# Side-chain swaps in a minibinder against a tobacco proteinase inhibitor

The target was proteinase inhibitor type-2 from Nicotiana tabacum, or possibly one domain of it. The binding site was a long stretch of strands and loops, offering both hydrophobic side chains and exposed backbone.

Target sequence: KACTKECGNFAYGICPRSQGTPDDPICTTCCAGYKGCNYYSANGTFICEGSSDPKNPNVCPQFCDPDIAYSKCPRSEGETIINPTGCTTCCTGYKGCYYFGQDGEFVCEGESDEPKSCTTECDPRVATISCPFSGLVKINQECINCCNADKGCELYDNDGSLICTGGEPQSAA

The starting binder, 76 residues forming two helices: GSQEEKNRKFLLEELRFLQRSLAFHQKNKAENQELLEKNPGLAEKLRQIVEKAIAENAEMIAKIEKDIAIVKKILS

Structure prediction before any mutation:
């Protein structure tokens, strides 16, 4: 089934947890809109739920889930590492990691296929971590390194020089 | 009525999420402001990074407040 590529007269699209572009008019139709999203006119009248499956269900929104405060990720040798998270969602979190709220309530297992193994070593150079979309900055960061920092976070030294972007493997060279 | 009930439940859950997200960004902004107050000798580059983070907190707060207003309008 194919949908037209016309824009419906929608003023608002409300999709659970995906708040990436709230100011732009929604250029879609009821057919092309995604299942789980509800579309409304400018005066707030409900028009429809979207009918389409997302083309890439593994694409994660780029915002922080406020329900998530820390993770527990089993490591080799049976240890479970407790990491404060900077900015993540269940979608961007890693399979095999479990995400918890501030009060310890279980939120989700991560959904991303991130195959990299990271050491538990603390990188002593890291003074500050700054993550997009949350604006979170921590000075004197607890045990973190470039590998295990959340993807997209920037790690800085005491002089404000960029050390690395999180989630990227360090070059062997 | 089932569609109307489903739509209202959907919006109430989204409102709850938005309100928690607002609190999250408000807390982060306050913590970032406190970092500047408690670290007056902070390196200039680090000070700029924290100030940028505060501006990003404020931007997200405004976007979330707008979304909350939209959801409340639809619910009313």
């Amino acid at each position: 089934k194919a949908c037209t590529k016309e824009c419906g007269n929608f003023a608002y699209g409300i999709c659970p947890r995906s708040q990436g572009t709230p100011d732009d008019p929604i250029c879609t139709t009821c057919c092309a809109g995604y299942k789980g999203c509800n579309y409304y006119s400018a005066n707030g009248t409900f028009i429809c739920e979207g009918s389409s499956d997302p083309k890439n269900p593994n694409v994660c929104p780029q915002f922080c889930d406020p329900d998530i405060a820390y993770s527990k990720c089993p490591r080799s040798e049976g240890e479970t590492i407790i990491n404060p998270t900077g900015c993540t969602t269940c979608c961007t979190g890693y399979k095999g990691c479990y995400y918890f709220g501030q009060d310890g309530e279980f939120v989700c297992e991560g959904e991303s296929d991130e195959p990299k193994s990271c050491t538990t070593e603390c990188d002593p150079r890291v003074a500050t971590i700054s993550c997009p979309f949350s604006g979170l900055v921590k000075i004197n960061q607890e045990c973190i390194n470039c590998c295990n920092a959340d993807k997209g976070c920037e790690l800085y030294d005491n002089d404000g020089s960029l050390i690395c972007t999180g989630g990227e493997p360090q070059s062997a060279a | 009525g089932s569609q109307e009930e489903k739509n209202r439940k959907f919006l109430l859950e989204e409102l709850r999420f938005l309100q928690r997200s607002l609190a999250f960004h408000q807390k982060n902004k306050a913590e970032n402001q406190e970092l500047l107050e408690k670290n007056p000798g902070l390196a200039e580059k680090l000070r700029q990074i924290v100030e940028k983070a505060i501006a990003e907190n404020a931007e997200m707060i405004a976007k979330i407040e707008k979304d909350i207003a939209i959801v409340k309008k639809i619910l009313s």

All structures and binding effects here were computed predictions, plausible perhaps but never measured. Each mutant was built on and compared with the best design so far, called the template.

## Helix faces and the connecting loop

The first swap, I70R, replaced a helix 2 isoleucine that rested against target Tyr12. It scored level with the template and was not kept. The arginine still touched Tyr12 and also reached target Ile14, so its long aliphatic stem could probably stand in for isoleucine.

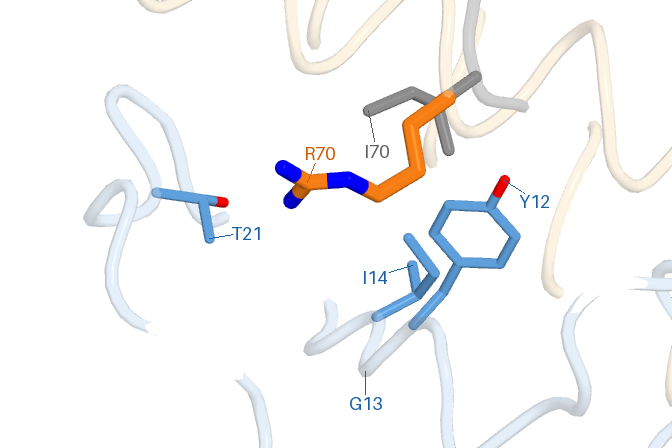
I70R with target Tyr12, Ile14 and Thr21, showing the old side chain in gray, the new one in orange and target residues in blue. Throughout, dashed lines are the polar contacts of just the one model drawn; some don't hold up in repeat predictions, and the text doesn't count them.

L11T/F24R/N28Y/L35M ran along helix 1. Binder Leu11 had touched target Ile14 and Tyr40, and binder Phe24 target Cys64, Pro66 and Ser134. Binder Asn28 had met target Leu136, and binder Leu35 target Val137 and Ile139. The calculation had no preference, so the template stayed. In a shifted pose, the tyrosine hydrogen-bonded to target Gln102, while the threonine and arginine lost some packing. Gains and losses may have cancelled.

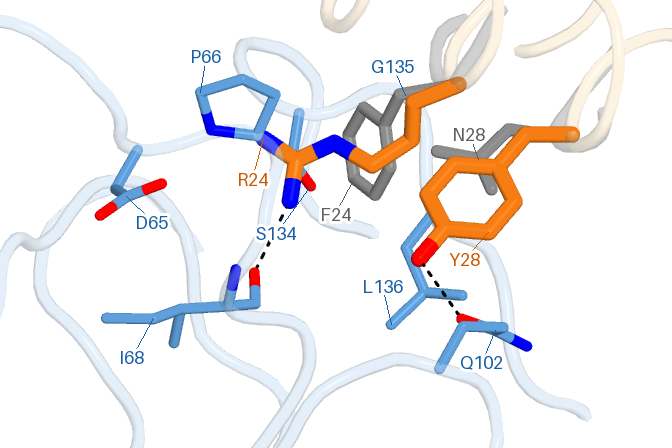
F24R and N28Y with target Pro66, Ile68, Gln102, Ser134 and Leu136.

A53V enlarged a helix 2 alanine lying against target Gly135. The mutant tied with the template and was set aside. Valine reached target Val137 as well, but helix 1 lost some packing, perhaps offsetting that gain.

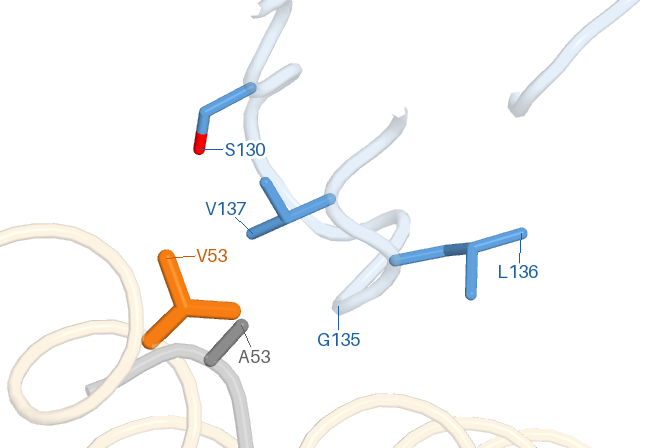
A53V with target Gly135, Leu136 and Val137.

F10W altered the helix 1 ring that covered target Ile14, Pro16 and Asn38. It was neither favored nor disfavored, and phenylalanine stayed. Tryptophan had the same partners, suggesting room for a larger ring but no reward for it.

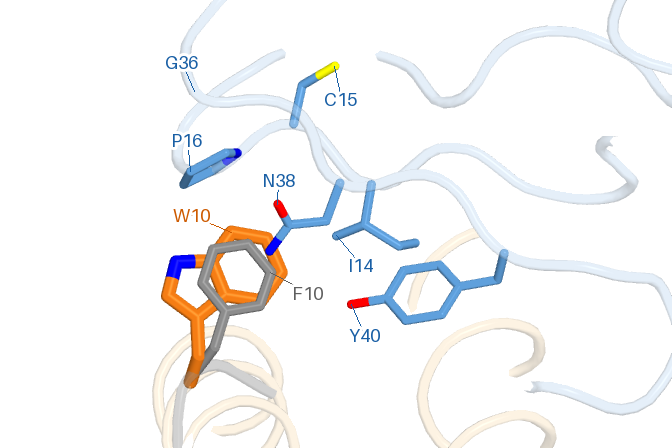
F10W with target Ile14, Pro16 and Asn38.

In the loop between the helices, N39I replaced an asparagine that only grazed target Ile139. It made no real difference and was dropped. The isoleucine found no lasting partner, so its hydrophobic surface apparently went unused.

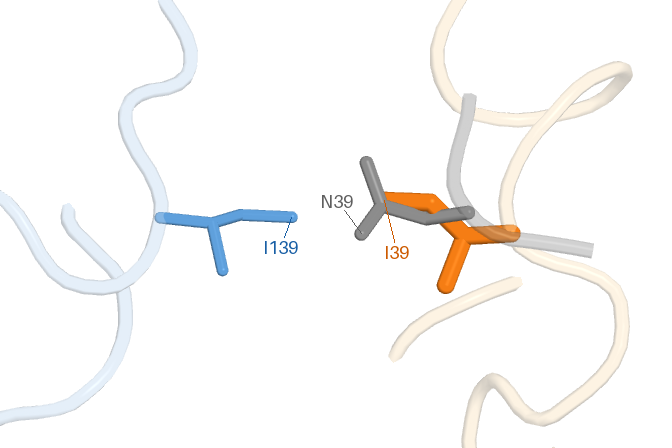
N39I with target Ile139.

F10Y added a hydroxyl to the ring over target Ile14, Pro16 and Asn38. It was probably disfavored and was not kept. The complex could not be modelled reliably, leaving no contacts to interpret. Since tryptophan was tolerated, an awkwardly placed hydroxyl seemed a likelier cause than bulk.

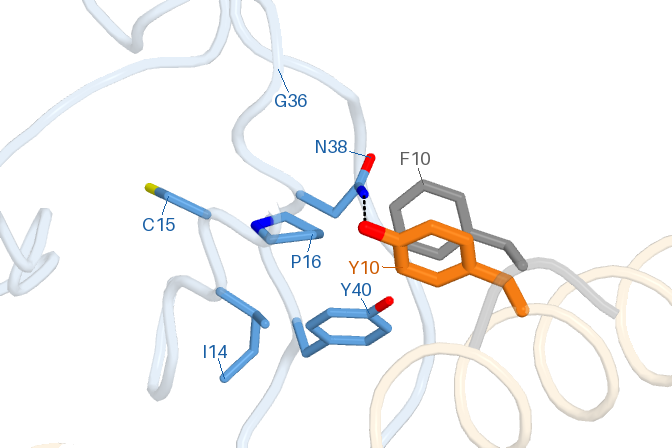
F10Y with target Ile14, Pro16, Asn38 and Tyr40.

## The middle of the interface

In R20W/K27Q/A53H/E56S, binder Arg20 had touched target Pro66 and formed a salt bridge with target Asp67. Binder Lys27 had brushed target Gln102, binder Ala53 had met target Gly135, and binder Glu56 had no regular partner. The mutant scored about even and was not adopted. The histidine hydrogen-bonded to target Ser130 and filled space near target Pro132, while the tryptophan lay on target Cys64 and Pro66. Losing the salt bridge may have offset this packing.

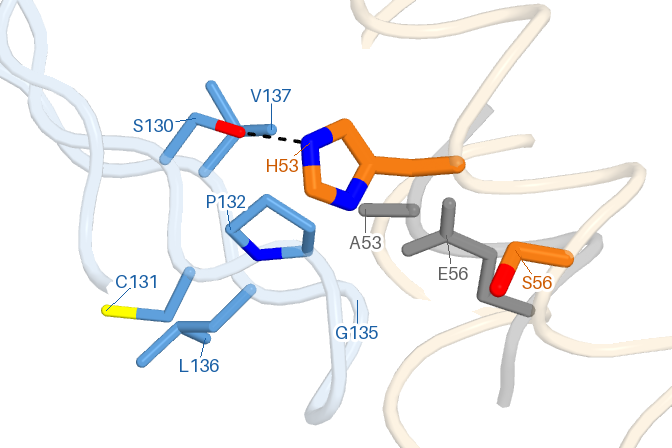
A53H and E56S with target Ser130, Pro132, Gly135 and Val137.

Next came L11Y/H25K/N57S/K66N. Binder Leu11 had sat on target Ile14 and Tyr40, and binder Lys66 had skimmed target Asp23. Binder His25 had leaned on target Ser134, whose backbone hydrogen-bonded to binder Asn57. The mutant probably scored below the template and was discarded. No dependable binding arrangement emerged, and no single swap could be blamed.

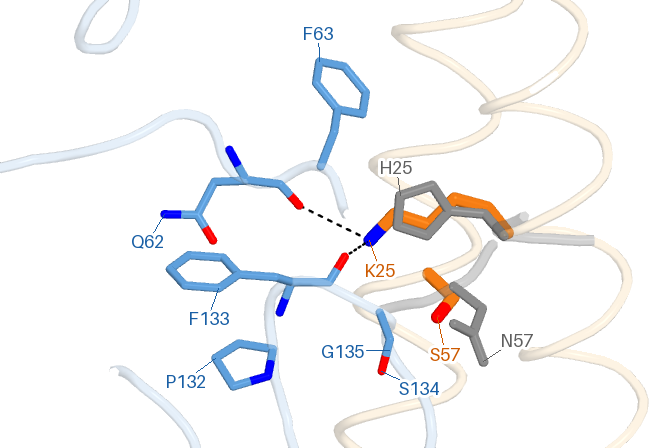
H25K and N57S with target Phe63, Phe133, Ser134 and Gly135.

## Helix 2 and positions around it

D67H replaced the binder's own Asp67, which had no consistent contact with the target. The calculation favored it, and it became the template. The histidine settled against target Thr21 and Phe63, and binder Glu14 gained contacts with target Pro16 and Arg17, including a backbone hydrogen bond. A mostly neutral ring likely suited this surface better than a short carboxylate, particularly with target Asp23 nearby.

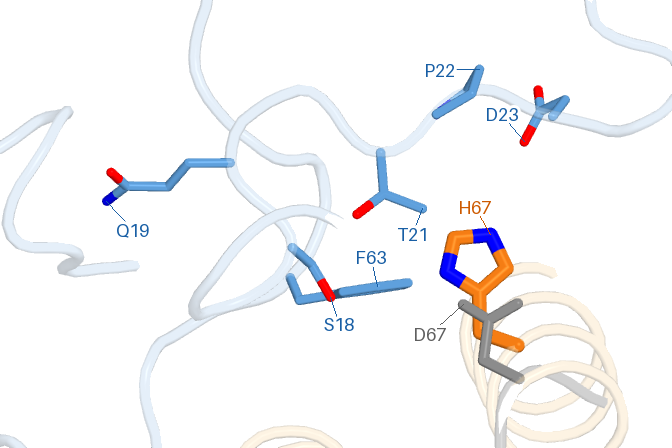
D67H with target Thr21, Asp23 and Phe63.

Q3Y/E56L/K63N/H67W changed that histidine along with binder Gln3, which touched target Phe46, and binder Glu56, which now grazed target Pro132. Binder Lys63 had a salt bridge to target Asp23 and contacts with target Gln62 and Phe63. The result was a draw, leaving the template unchanged. The tryptophan spread from target Ile14 to Pro22 and the leucine met target Pro132 and Phe133, but the salt bridge and the position 3 contact disappeared. Position 67 apparently had space for a larger ring.

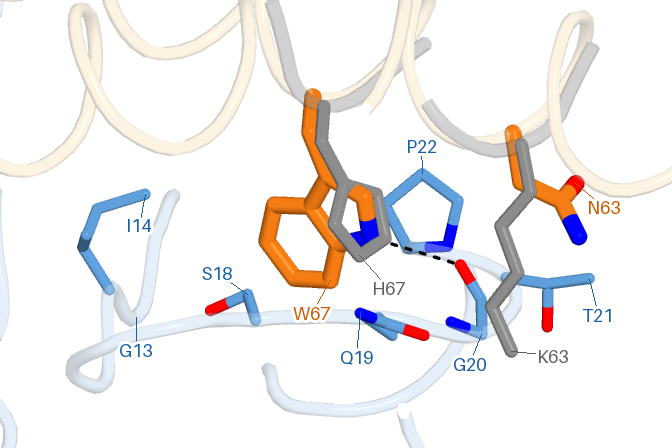
H67W and K63N with target Ile14, Ser18, Gly20, Thr21 and Pro22.

G1S altered the binder's first residue, which had no stable target contact. It scored much like the template and was left out. Serine found no partner either, as expected at a free terminus.

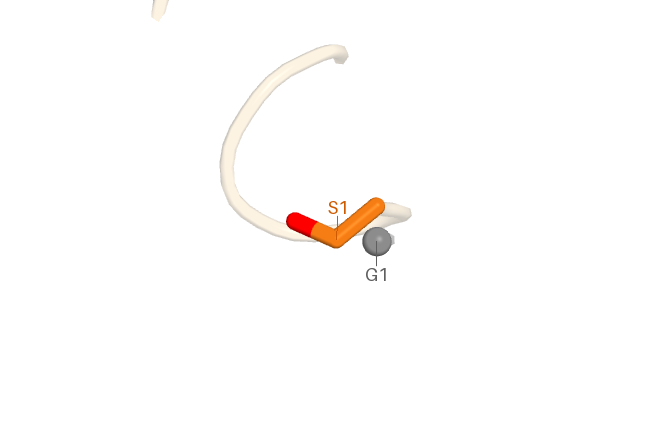
G1S, with no target residue close enough to draw.

In H25W/L46I/E56H/K72E, binder His25 had touched target Ser134, and binder Leu46 target Thr128 and Gly160. Binder Glu56 had only brushed target Pro132, and binder Lys72 had no steady partner. This mutant scored above the template and replaced it, carrying all four swaps forward.

The tryptophan covered target Phe63, Phe133, Ser134 and Gly135. The histidine lay against target Pro132 and hydrogen-bonded to its backbone, the isoleucine met target Ile139 and Gly160, and the glutamate stayed unengaged. Fuller coverage of the loop around target Phe133 was a plausible cause, though no swap was tested alone.

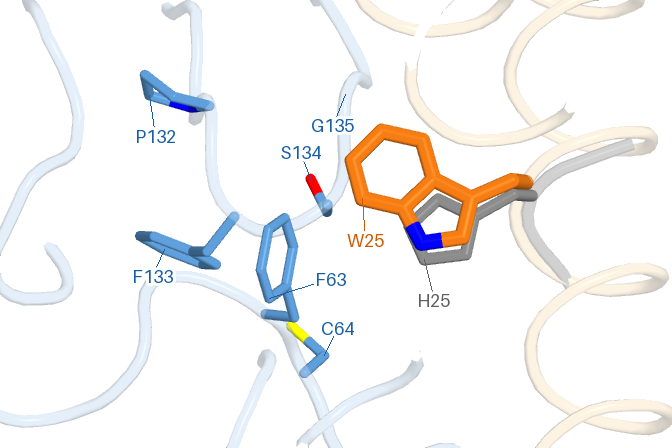
H25W with target Phe63, Phe133, Ser134 and Gly135.

E59K reversed the charge of a helix 2 residue with no persistent target contact. The calculation was indifferent, and glutamate stayed. The lysine was equally unengaged, suggesting that charge mattered little there.

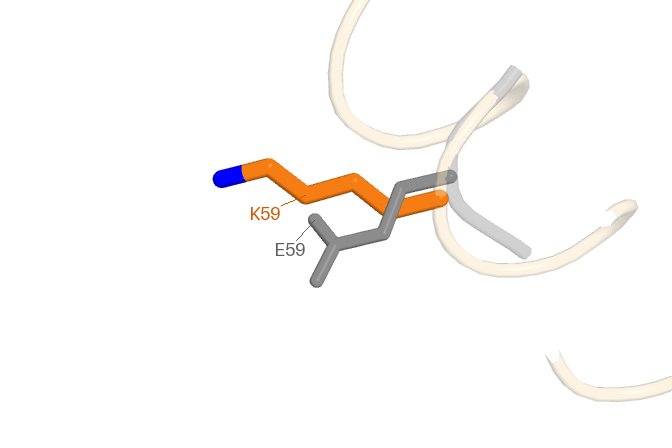
E59K, with no target residue near enough to show.

M60N replaced the neighboring methionine, which also lacked a steady contact in this template. It was favored and became the new template. Asparagine only brushed target Gln19, while binder Phe17 traded target Asp65 for target Ser18 and Phe63. The contacts did not clearly explain the gain, which may have been indirect.

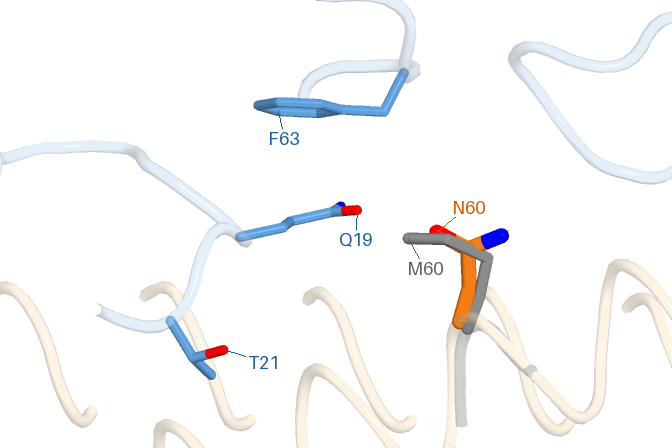
M60N with target Gln19, Thr21 and Phe63.

## Helix 1 beside the target's Arg17 loop

L18Y put a ring in place of a leucine that lightly touched target Ser18 and Gln19. It scored below the template and was rejected. Tyrosine reached target Gly20, but binder Glu14 lost its hydrogen bonds to the backbone of target Arg17 and Ser18, and binder Phe17 came off that arginine. The added bulk probably disturbed the fit against this loop.

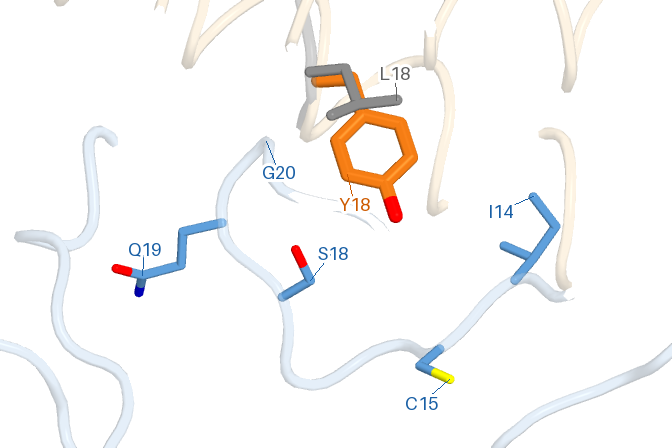
L18Y with target Ser18, Gln19 and Gly20.

E13D/E14W/F17W/N28L involved the same region. Besides those backbone bonds, binder Glu14 had touched target Ile14 and Pro16, while binder Phe17 had lain among target Arg17, Ser18, Phe63 and Pro66. Binder Glu13 had grazed target Arg17, and binder Asn28 had touched target Leu136 and bonded to the backbone of target Ser134.

The mutant was strongly disfavored, and the template stood. Both tryptophans found packing, including on target Phe63, the leucine retained target Leu136, and the aspartate had no partner. However, the hydrogen bonds from positions 14 and 28 were gone. Hydrophobic contact seemingly could not replace them, although the swaps' effects could not be separated.

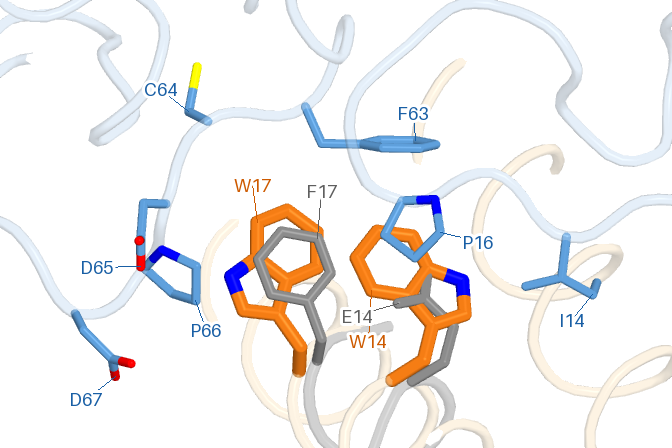
F17W and E14W with target Ile14, Pro16, Phe63 and Pro66.

## The length of helix 2

I46L/H56E/H67D/E72K restored four starting residues. Binder Ile46 had touched target Thr128, and binder Glu72 had no regular contact. Binder His56 and His67 had packed against target Pro132 and Gly20 respectively, each with a backbone hydrogen bond. The mutant scored far below the template and was not kept.

The leucine still met target Thr128, adding target Gly160, and the lysine stayed free. Both acids lost the histidines' hydrogen bonds and nearly all their packing. Those positions were the likeliest cause, consistent with the earlier result for D67H alone.

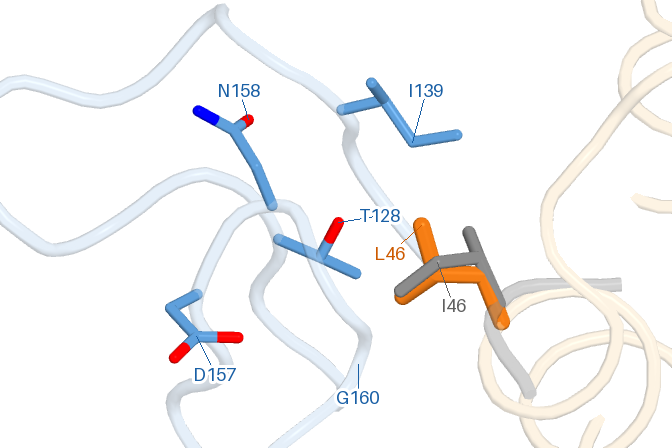
I46L with target Thr128, Ile139 and Gly160.

## What this target wants from a binder

The best design was H25W/L46I/E56H/M60N/D67H/K72E. It scored far above the starting binder, and its interface was predicted with moderate confidence.

Final sequence: GSQEEKNRKFLLEELRFLQRSLAFWQKNKAENQELLEKNPGLAEKIRQIVEKAIAHNAENIAKIEKHIAIVEKILS

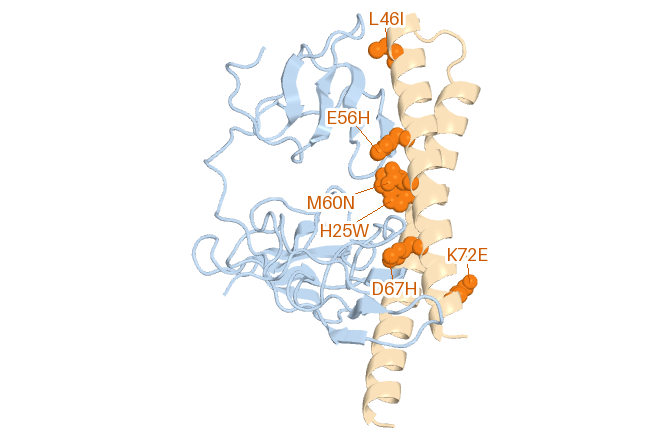
The whole final complex, with the target pale blue, the binder pale orange and side chains that differ from the start as orange spheres.

The predictions favored hydrophobic packing combined with hydrogen bonds to the target's exposed backbone. At one end, binder Phe10, Leu11, Ile70 and Ile74 covered target Tyr12, Ile14 and Tyr40. At the other, binder Leu35, Ile49 and Val50 met target Val137, Ile139 and Tyr156. Between them, aromatics at binder positions 17, 24 and 25 lay on the target's loops, and binder Arg20 paired with target Asp67.

Polar side chains suited the backbone-facing binder positions: Glu14, Asn28, Asn32, Asn57, His56 and His67. Only His67 and the lightly engaged Asn60 were favored as single swaps, whereas Trp25, Ile46, His56 and Glu72 were favored as a group.

The predictions argued against aspartate at binder position 67, tyrosine at 18 and probably at 10, and, from combined swaps only, glutamate at 56 or hydrophobic replacements at 14 and 28. Extra contacts alone often brought no predicted gain in binding, and designs that gave up binder Glu14's hydrogen bonds to both target Arg17 and Ser18 were disfavored.